# Editing an antibody against an ArsR family regulator

The target is an ArsR family regulatory protein from Methanolobus halotolerans.

Target sequence: MLQLKPGGETLKNKSLMEVLFESEVRTESLILLKEKSKDMRTLSTQLGVQEQTLSPHLKLLQDYHLIGNHSDTYELTTIGMLLVEKFASLIDILDKAESRETMQVIQVTAKCLLQE

Starting antibody Fv, numbered sequentially along each chain: VH: QVQLQESGPGLVKPSETLSLTCTVSGGSIKRPRRKWGWIRQPPGKGLEWIGSIAYGGVTDYNPSLKSRVTISVDTSKNQFSLKMNSMTAADTAVYYCARASYGLLDSDSDSLSWAFDYWGQGTLVTVSS VL: QSALTQPPSVSGAPGQRVAISCTGSSAIIGDEDGFHWYQQLPRTAPKLLIYGNGKRPSGVPDRFSGSQSGTSASLVITGLQPEDEADYFCQSWDDSDYRAVFGTGTKVTVL

All structures here are computer models, and every effect on binding is predicted from them rather than measured.

## Heavy-chain position 34

What happens when the starting design, our first template, takes heavy-chain p.Arg34Glu and p.Ser107Gln? The variant is predicted to bind much more weakly. In the template, Arg34 in CDR-H1 forms salt bridges with the target's Asp95 and Glu98, while Ser107 in CDR-H3 has no steady contact. The variant has no reliable pose to inspect, but placing glutamate beside those carboxylates would probably turn attraction into repulsion.

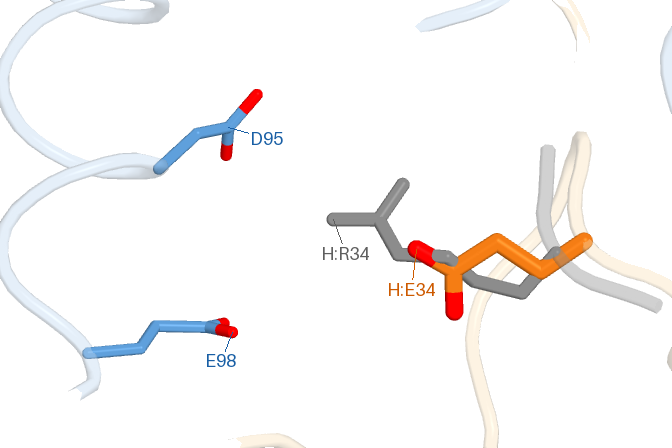
Heavy-chain p.Arg34Glu near target Asp95 and Glu98, with the old side chain gray, the new one orange and target residues blue. Here and below, any dashes link polar atoms that lie close in one sampled model; some don't hold up in repeat predictions, and the text doesn't count them.

How about heavy-chain p.Arg34Phe with p.Ser107Asp? Predicted binding is again far weaker, and the model cannot place the antibody with confidence. Phenylalanine is large but uncharged, so it cannot replace arginine's salt bridges. Lost positive charge could explain both results, although position 107 changes each time too.

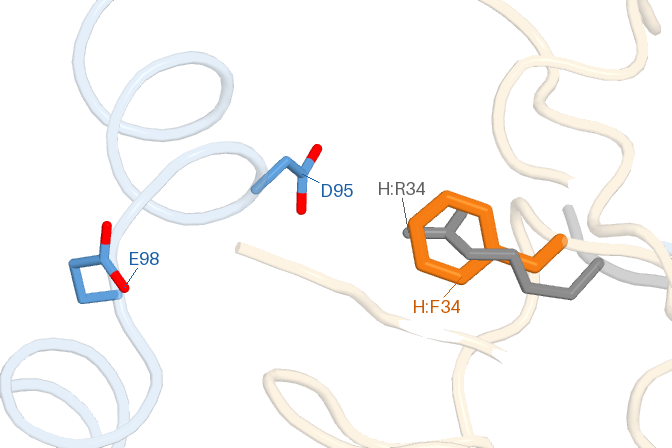
Heavy-chain p.Arg34Phe beside target Asp95 and Glu98.

## CDR-L3 and CDR-H2

Does light-chain p.Asp95Glu with p.Tyr98Leu make a difference? This pair is predicted to bind more weakly. In CDR-L3, Tyr98 lies against the target's Thr45 and hydrogen-bonds to it, whereas light-chain Asp95 makes no lasting contact. Leucine lacks both ring and hydroxyl, but without a dependable pose the cause stays open.

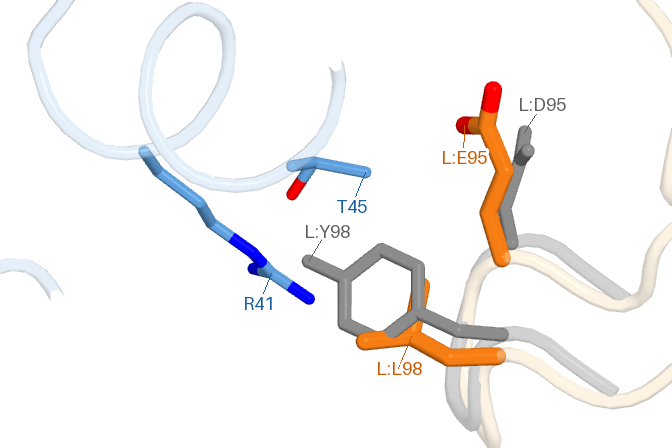
Light-chain p.Tyr98Leu and p.Asp95Glu, laid onto the template's pose, with target Arg41 and Thr45.

What follows from heavy-chain p.Ser28Arg and p.Tyr55Ile plus light-chain p.Tyr98Asp? Much weaker binding is predicted, with no settled pose. The template's Ser28 only grazes target Glu98, and Tyr55 in CDR-H2 rests on target Val49. Both tyrosines lose their rings, and the new aspartate adds negative charge near an acidic target. Any of these edits might contribute.

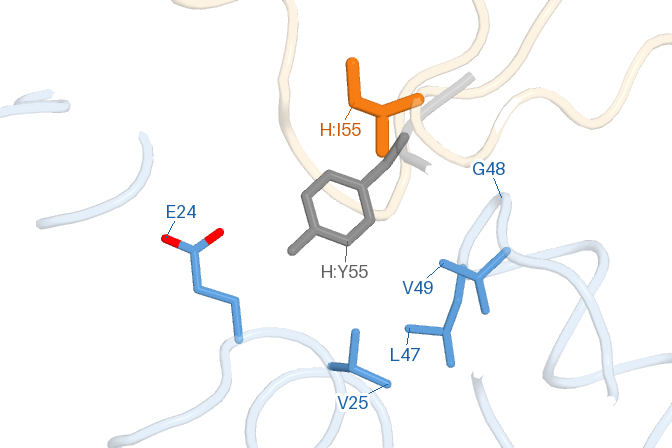
Heavy-chain p.Tyr55Ile with target Glu24, Val25, Leu47, Gly48 and Val49.

And heavy-chain p.Tyr55Asp together with p.Leu104Gln? The variant is expected to bind more weakly. A short, charged aspartate seems a poor substitute for a ring lying on the target's nonpolar Val49. Leu104 in CDR-H3 has no steady contact to lose, though the variant's uncertain pose leaves its role unresolved.

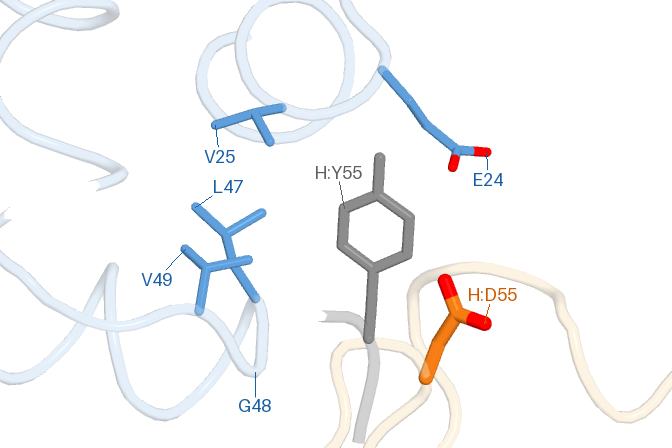
Heavy-chain p.Tyr55Asp with target Glu24, Val25, Leu47, Gly48 and Val49.

## Along CDR-H1, with edits in neighboring loops

Where does heavy-chain p.Arg33Asn with light-chain p.Tyr98Trp lead? It leads to weaker predicted binding and no trustworthy pose. Arg33 forms salt bridges with target Glu28 and Asp95, packs against Leu32, and shares a backbone hydrogen bond with Leu47. Asparagine could keep the backbone bond, but has neither the charge nor the reach for the bridges. The bulkier tryptophan may also matter.

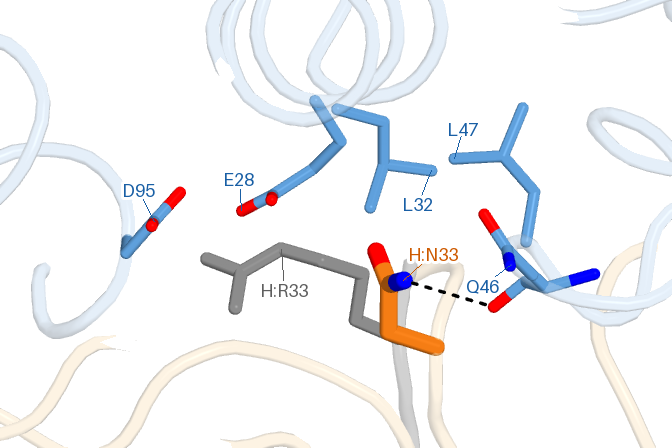
Heavy-chain p.Arg33Asn among target Glu28, Leu32, Gln46, Leu47 and Asp95.

What do heavy-chain p.Gly26Tyr and p.Arg34Gln do together? They are predicted to make binding much weaker, and no clear pose emerges. Gly26 only brushes target Glu98, though replacing a glycine can strain a loop. Glutamine can donate hydrogen bonds but is neutral. With acidic, aromatic and polar replacements all faring badly, position 34 seems to need its positive charge.

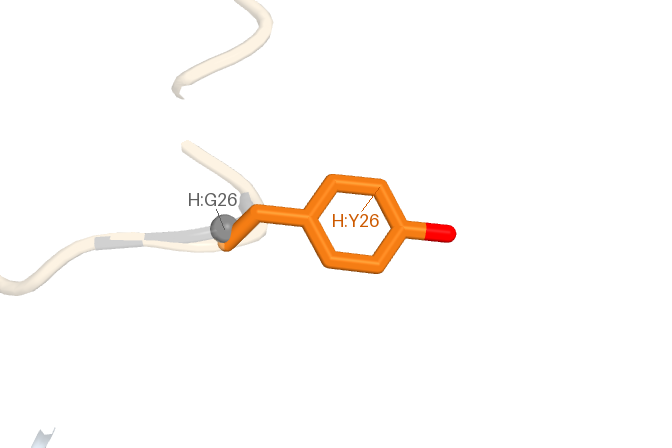
Heavy-chain p.Gly26Tyr, laid onto the template's pose, with no target residue close enough to draw.

How do heavy-chain p.Arg31Gly and p.Ala54Pro fare alongside light-chain p.Ser96Gly? The combination is predicted to bind far more weakly. Arg31 packs against target Glu24 and pairs its charge with Glu24 and Asp95, none of which a glycine can reproduce. Ala54 sits on target Gly48, and Ser96 just reaches target Arg41. All the edits also alter backbone flexibility, and there is no convincing pose to separate their effects.

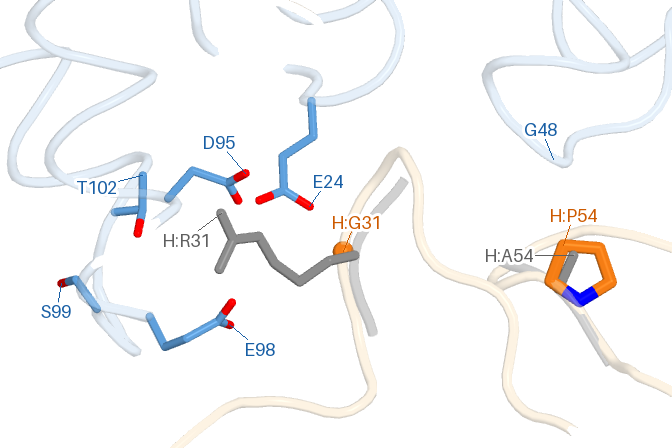
Heavy-chain p.Arg31Gly and p.Ala54Pro, laid onto the template's pose, with target Glu24, Gly48, Asp95, Glu98, Ser99 and Thr102.

What about heavy-chain p.Ala115Lys with light-chain p.Gly30Phe and p.Tyr98Gln? This variant is predicted to bind about as tightly as the template, which stays in place. Positions 115 and 30 have no steady contact before or after. Gln98 still packs on target Thr45 without tyrosine's hydrogen bond, so that bond looks dispensable here.

The pose also shifts. Heavy-chain Tyr55 gains a hydrogen bond to target Glu24, while Val58 and Leu104 settle against target Gly48 and Ile91, respectively. Heavy-chain Arg31 loses its bridge to Glu24, and Arg33 loses its packing on Leu32 and its backbone bond to Leu47. The gains and losses may simply cancel.

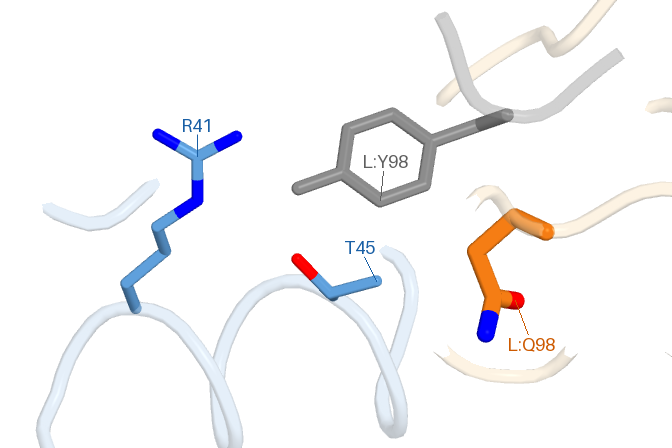
Light-chain p.Tyr98Gln beside target Arg41 and Thr45.

What comes of heavy-chain p.Gly26Leu, p.Arg31His and p.Tyr55Leu? Binding is predicted to be much weaker, with the pose left uncertain. Histidine is shorter than arginine and mostly uncharged at neutral pH, so it probably cannot maintain the bridges to target Glu24 and Asp95. Losing Gly26's flexibility or Tyr55's ring on target Val49 could add to the cost.

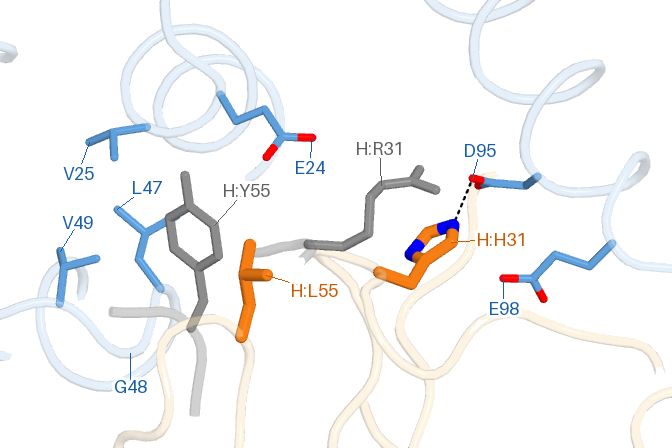
Heavy-chain p.Arg31His and p.Tyr55Leu with target Glu24, Val25, Leu47, Gly48, Val49, Asp95 and Glu98.

Does heavy-chain p.Arg31Ile with light-chain p.Tyr98Val shift the picture? The pair is predicted to bind more weakly and yields no firm pose. Isoleucine offers packing but no charge for the target's Glu24 and Asp95, and valine offers Thr45 less surface than tyrosine does. Every replacement of Arg31 so far gives up positive charge, a plausible common cause.

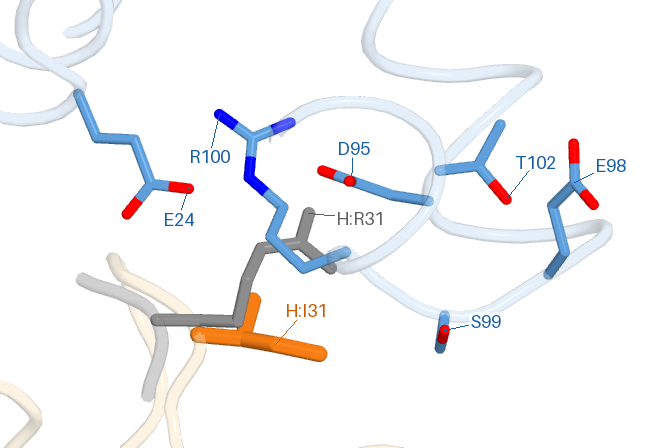
Heavy-chain p.Arg31Ile with target Glu24, Asp95, Glu98, Ser99, Arg100 and Thr102.

## CDR-H1 and CDR-H3 together

How does the antibody respond to heavy-chain p.Pro32Val, p.Asp108Arg and p.Ser111Gly? It is predicted to bind much more tightly, and this variant becomes the template. Val32 keeps proline's packing on target Glu24 and Glu28, adds Leu47, and makes a backbone hydrogen bond to Glu24, presumably through the amide hydrogen that proline lacks. Where Asp108 had no steady contact, Arg108 forms a salt bridge with target Glu28 and leans on Ile31.

Position 111 stays out of steady contact. Elsewhere, heavy-chain Trp114 gains packing on target Leu47 and a hydrogen bond to the backbone of Thr45, while Arg33 leaves target Leu32. The new hydrogen bonds and better charge match are likely contributors, but no edit is tested alone.

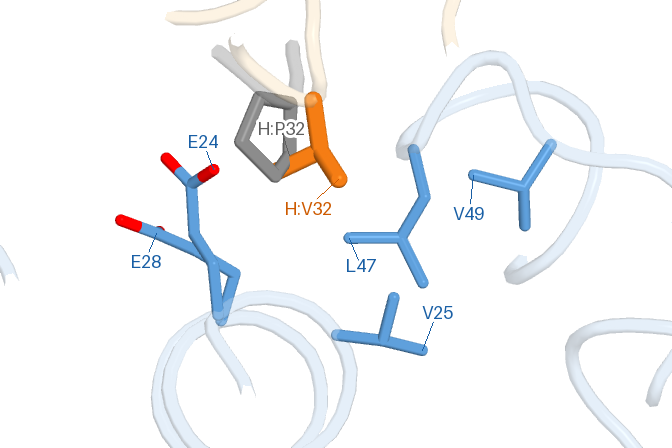
Heavy-chain p.Pro32Val with target Glu24, Val25, Glu28, Leu47 and Val49.

On this template, what is the effect of heavy-chain p.Arg33Asn and p.Arg108Asp? The prediction is far weaker binding, without a reliable pose. Both arginines pair with target Glu28, and Arg33 also reaches Asp95. The edits remove those charges and restore an acid at 108, probably leaving Glu28 without a favorable partner.

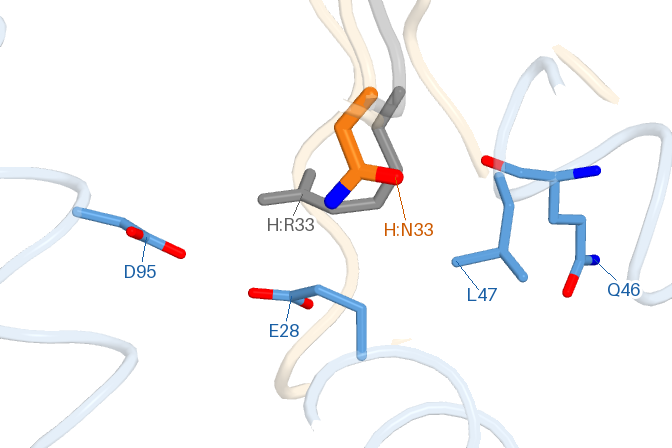
Heavy-chain p.Arg33Asn with target Glu28, Gln46, Leu47 and Asp95.

What if heavy-chain p.Arg34Glu is combined with p.Arg99Ser? This variant is predicted to bind much more weakly than the template. Arg99 in CDR-H3 shares target Glu98 with Arg34, which also bridges to Asp95. No dependable pose is found, but serine cannot supply that charge and glutamate would likely repel both acids.

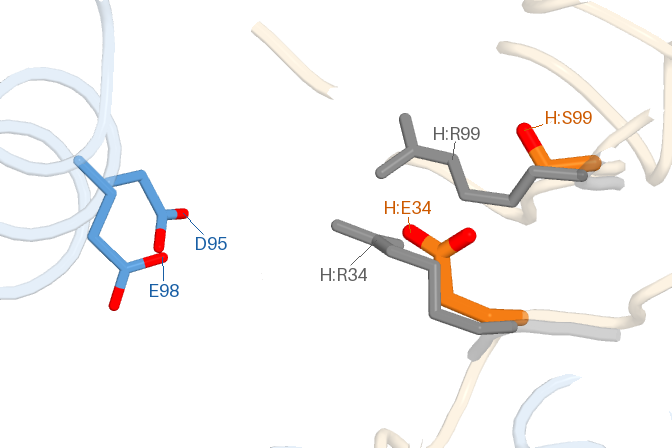
Heavy-chain p.Arg34Glu and p.Arg99Ser near target Asp95 and Glu98.

How does heavy-chain p.Arg33Glu with p.Ser109Thr turn out? Modelled binding is far weaker, and the pose is again unresolved. Ser109 has only a glancing contact with target Glu35, and threonine is a modest change. The likelier cause is the charge reversal at 33, next to target Glu28 and Asp95.

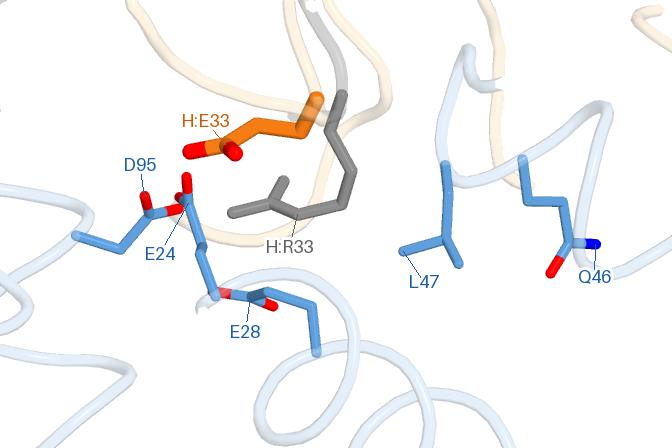
Heavy-chain p.Arg33Glu, laid onto the template's pose, with target Glu24, Glu28, Gln46, Leu47 and Asp95.

## Heavy-chain positions 54 and 115

What do heavy-chain p.Ala54Ile and p.Ala115Pro bring? The variant is predicted to bind more tightly and becomes the template. Ala54 scarcely reaches target Gly48 in the previous template, whereas Ile54 packs against it. Glycine leaves its backbone exposed, which may suit a larger nonpolar neighbor. Position 115 has no steady contact either way, though proline might stiffen CDR-H3.

The pose shifts, and heavy-chain Tyr102 now hydrogen-bonds to the backbone of target Gln46 instead of its side chain. Heavy-chain Arg33 stops packing on target Leu47, and Tyr55 on target Val25. The credit cannot be divided between the edits.

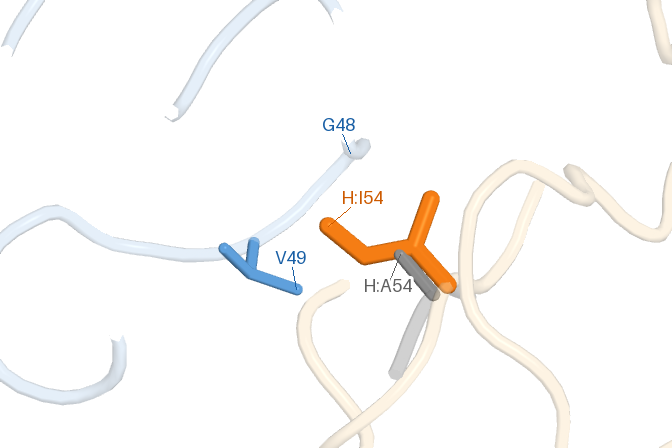
Heavy-chain p.Ala54Ile beside target Gly48 and Val49.

## What this target wants

That last variant is the best overall, and is predicted to bind much more tightly than the starting design. It carries heavy-chain p.Pro32Val, p.Ala54Ile, p.Asp108Arg, p.Ser111Gly and p.Ala115Pro, with the light chain unchanged.

Final sequence: VH: QVQLQESGPGLVKPSETLSLTCTVSGGSIKRVRRKWGWIRQPPGKGLEWIGSIIYGGVTDYNPSLKSRVTISVDTSKNQFSLKMNSMTAADTAVYYCARASYGLLDSRSDGLSWPFDYWGQGTLVTVSS VL: QSALTQPPSVSGAPGQRVAISCTGSSAIIGDEDGFHWYQQLPRTAPKLLIYGNGKRPSGVPDRFSGSQSGTSASLVITGLQPEDEADYFCQSWDDSDYRAVFGTGTKVTVL

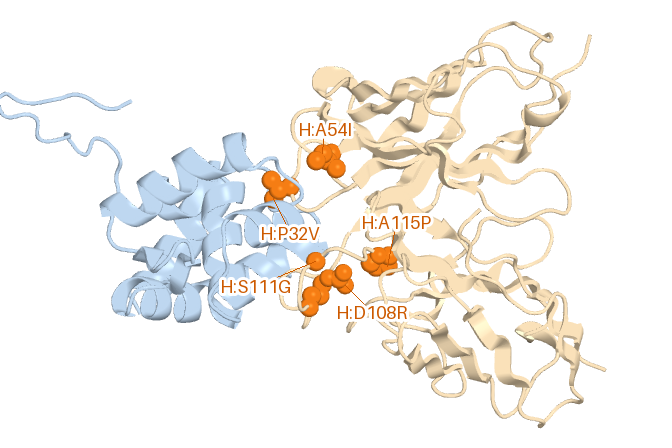
The final complex, with the target pale blue, the antibody pale orange and side chains that differ from the start as orange spheres.

Above all, the predictions favor long, positive side chains facing the target's Glu24, Glu28, Asp95 and Glu98. Heavy-chain Arg31, Arg33, Arg34 and Arg99 supply them in the confidently modelled final interface. Arg108 arrives with the large predicted gain, but its salt bridge is absent from the final pose, so its role is less certain.

Around these charges, the models favor nonpolar packing and backbone hydrogen bonds. Heavy-chain Val32 provides both at target Glu24, as Tyr102 does at Gln46, and Ile54 covers Gly48. Heavy-chain Leu104 ends up against target Glu28 and Ile31, Leu105 against Asp92, and Leu112 against Thr45.

The predictions argue against neutral or acidic replacements at heavy-chain 31, 33 and 34, and more tentatively against changing heavy-chain Arg99 or Tyr55. Light-chain Tyr98 looks less essential, since glutamine is tolerated in one combination. Every variant combines edits, so these preferences are inferred from recurring patterns and modelled contacts.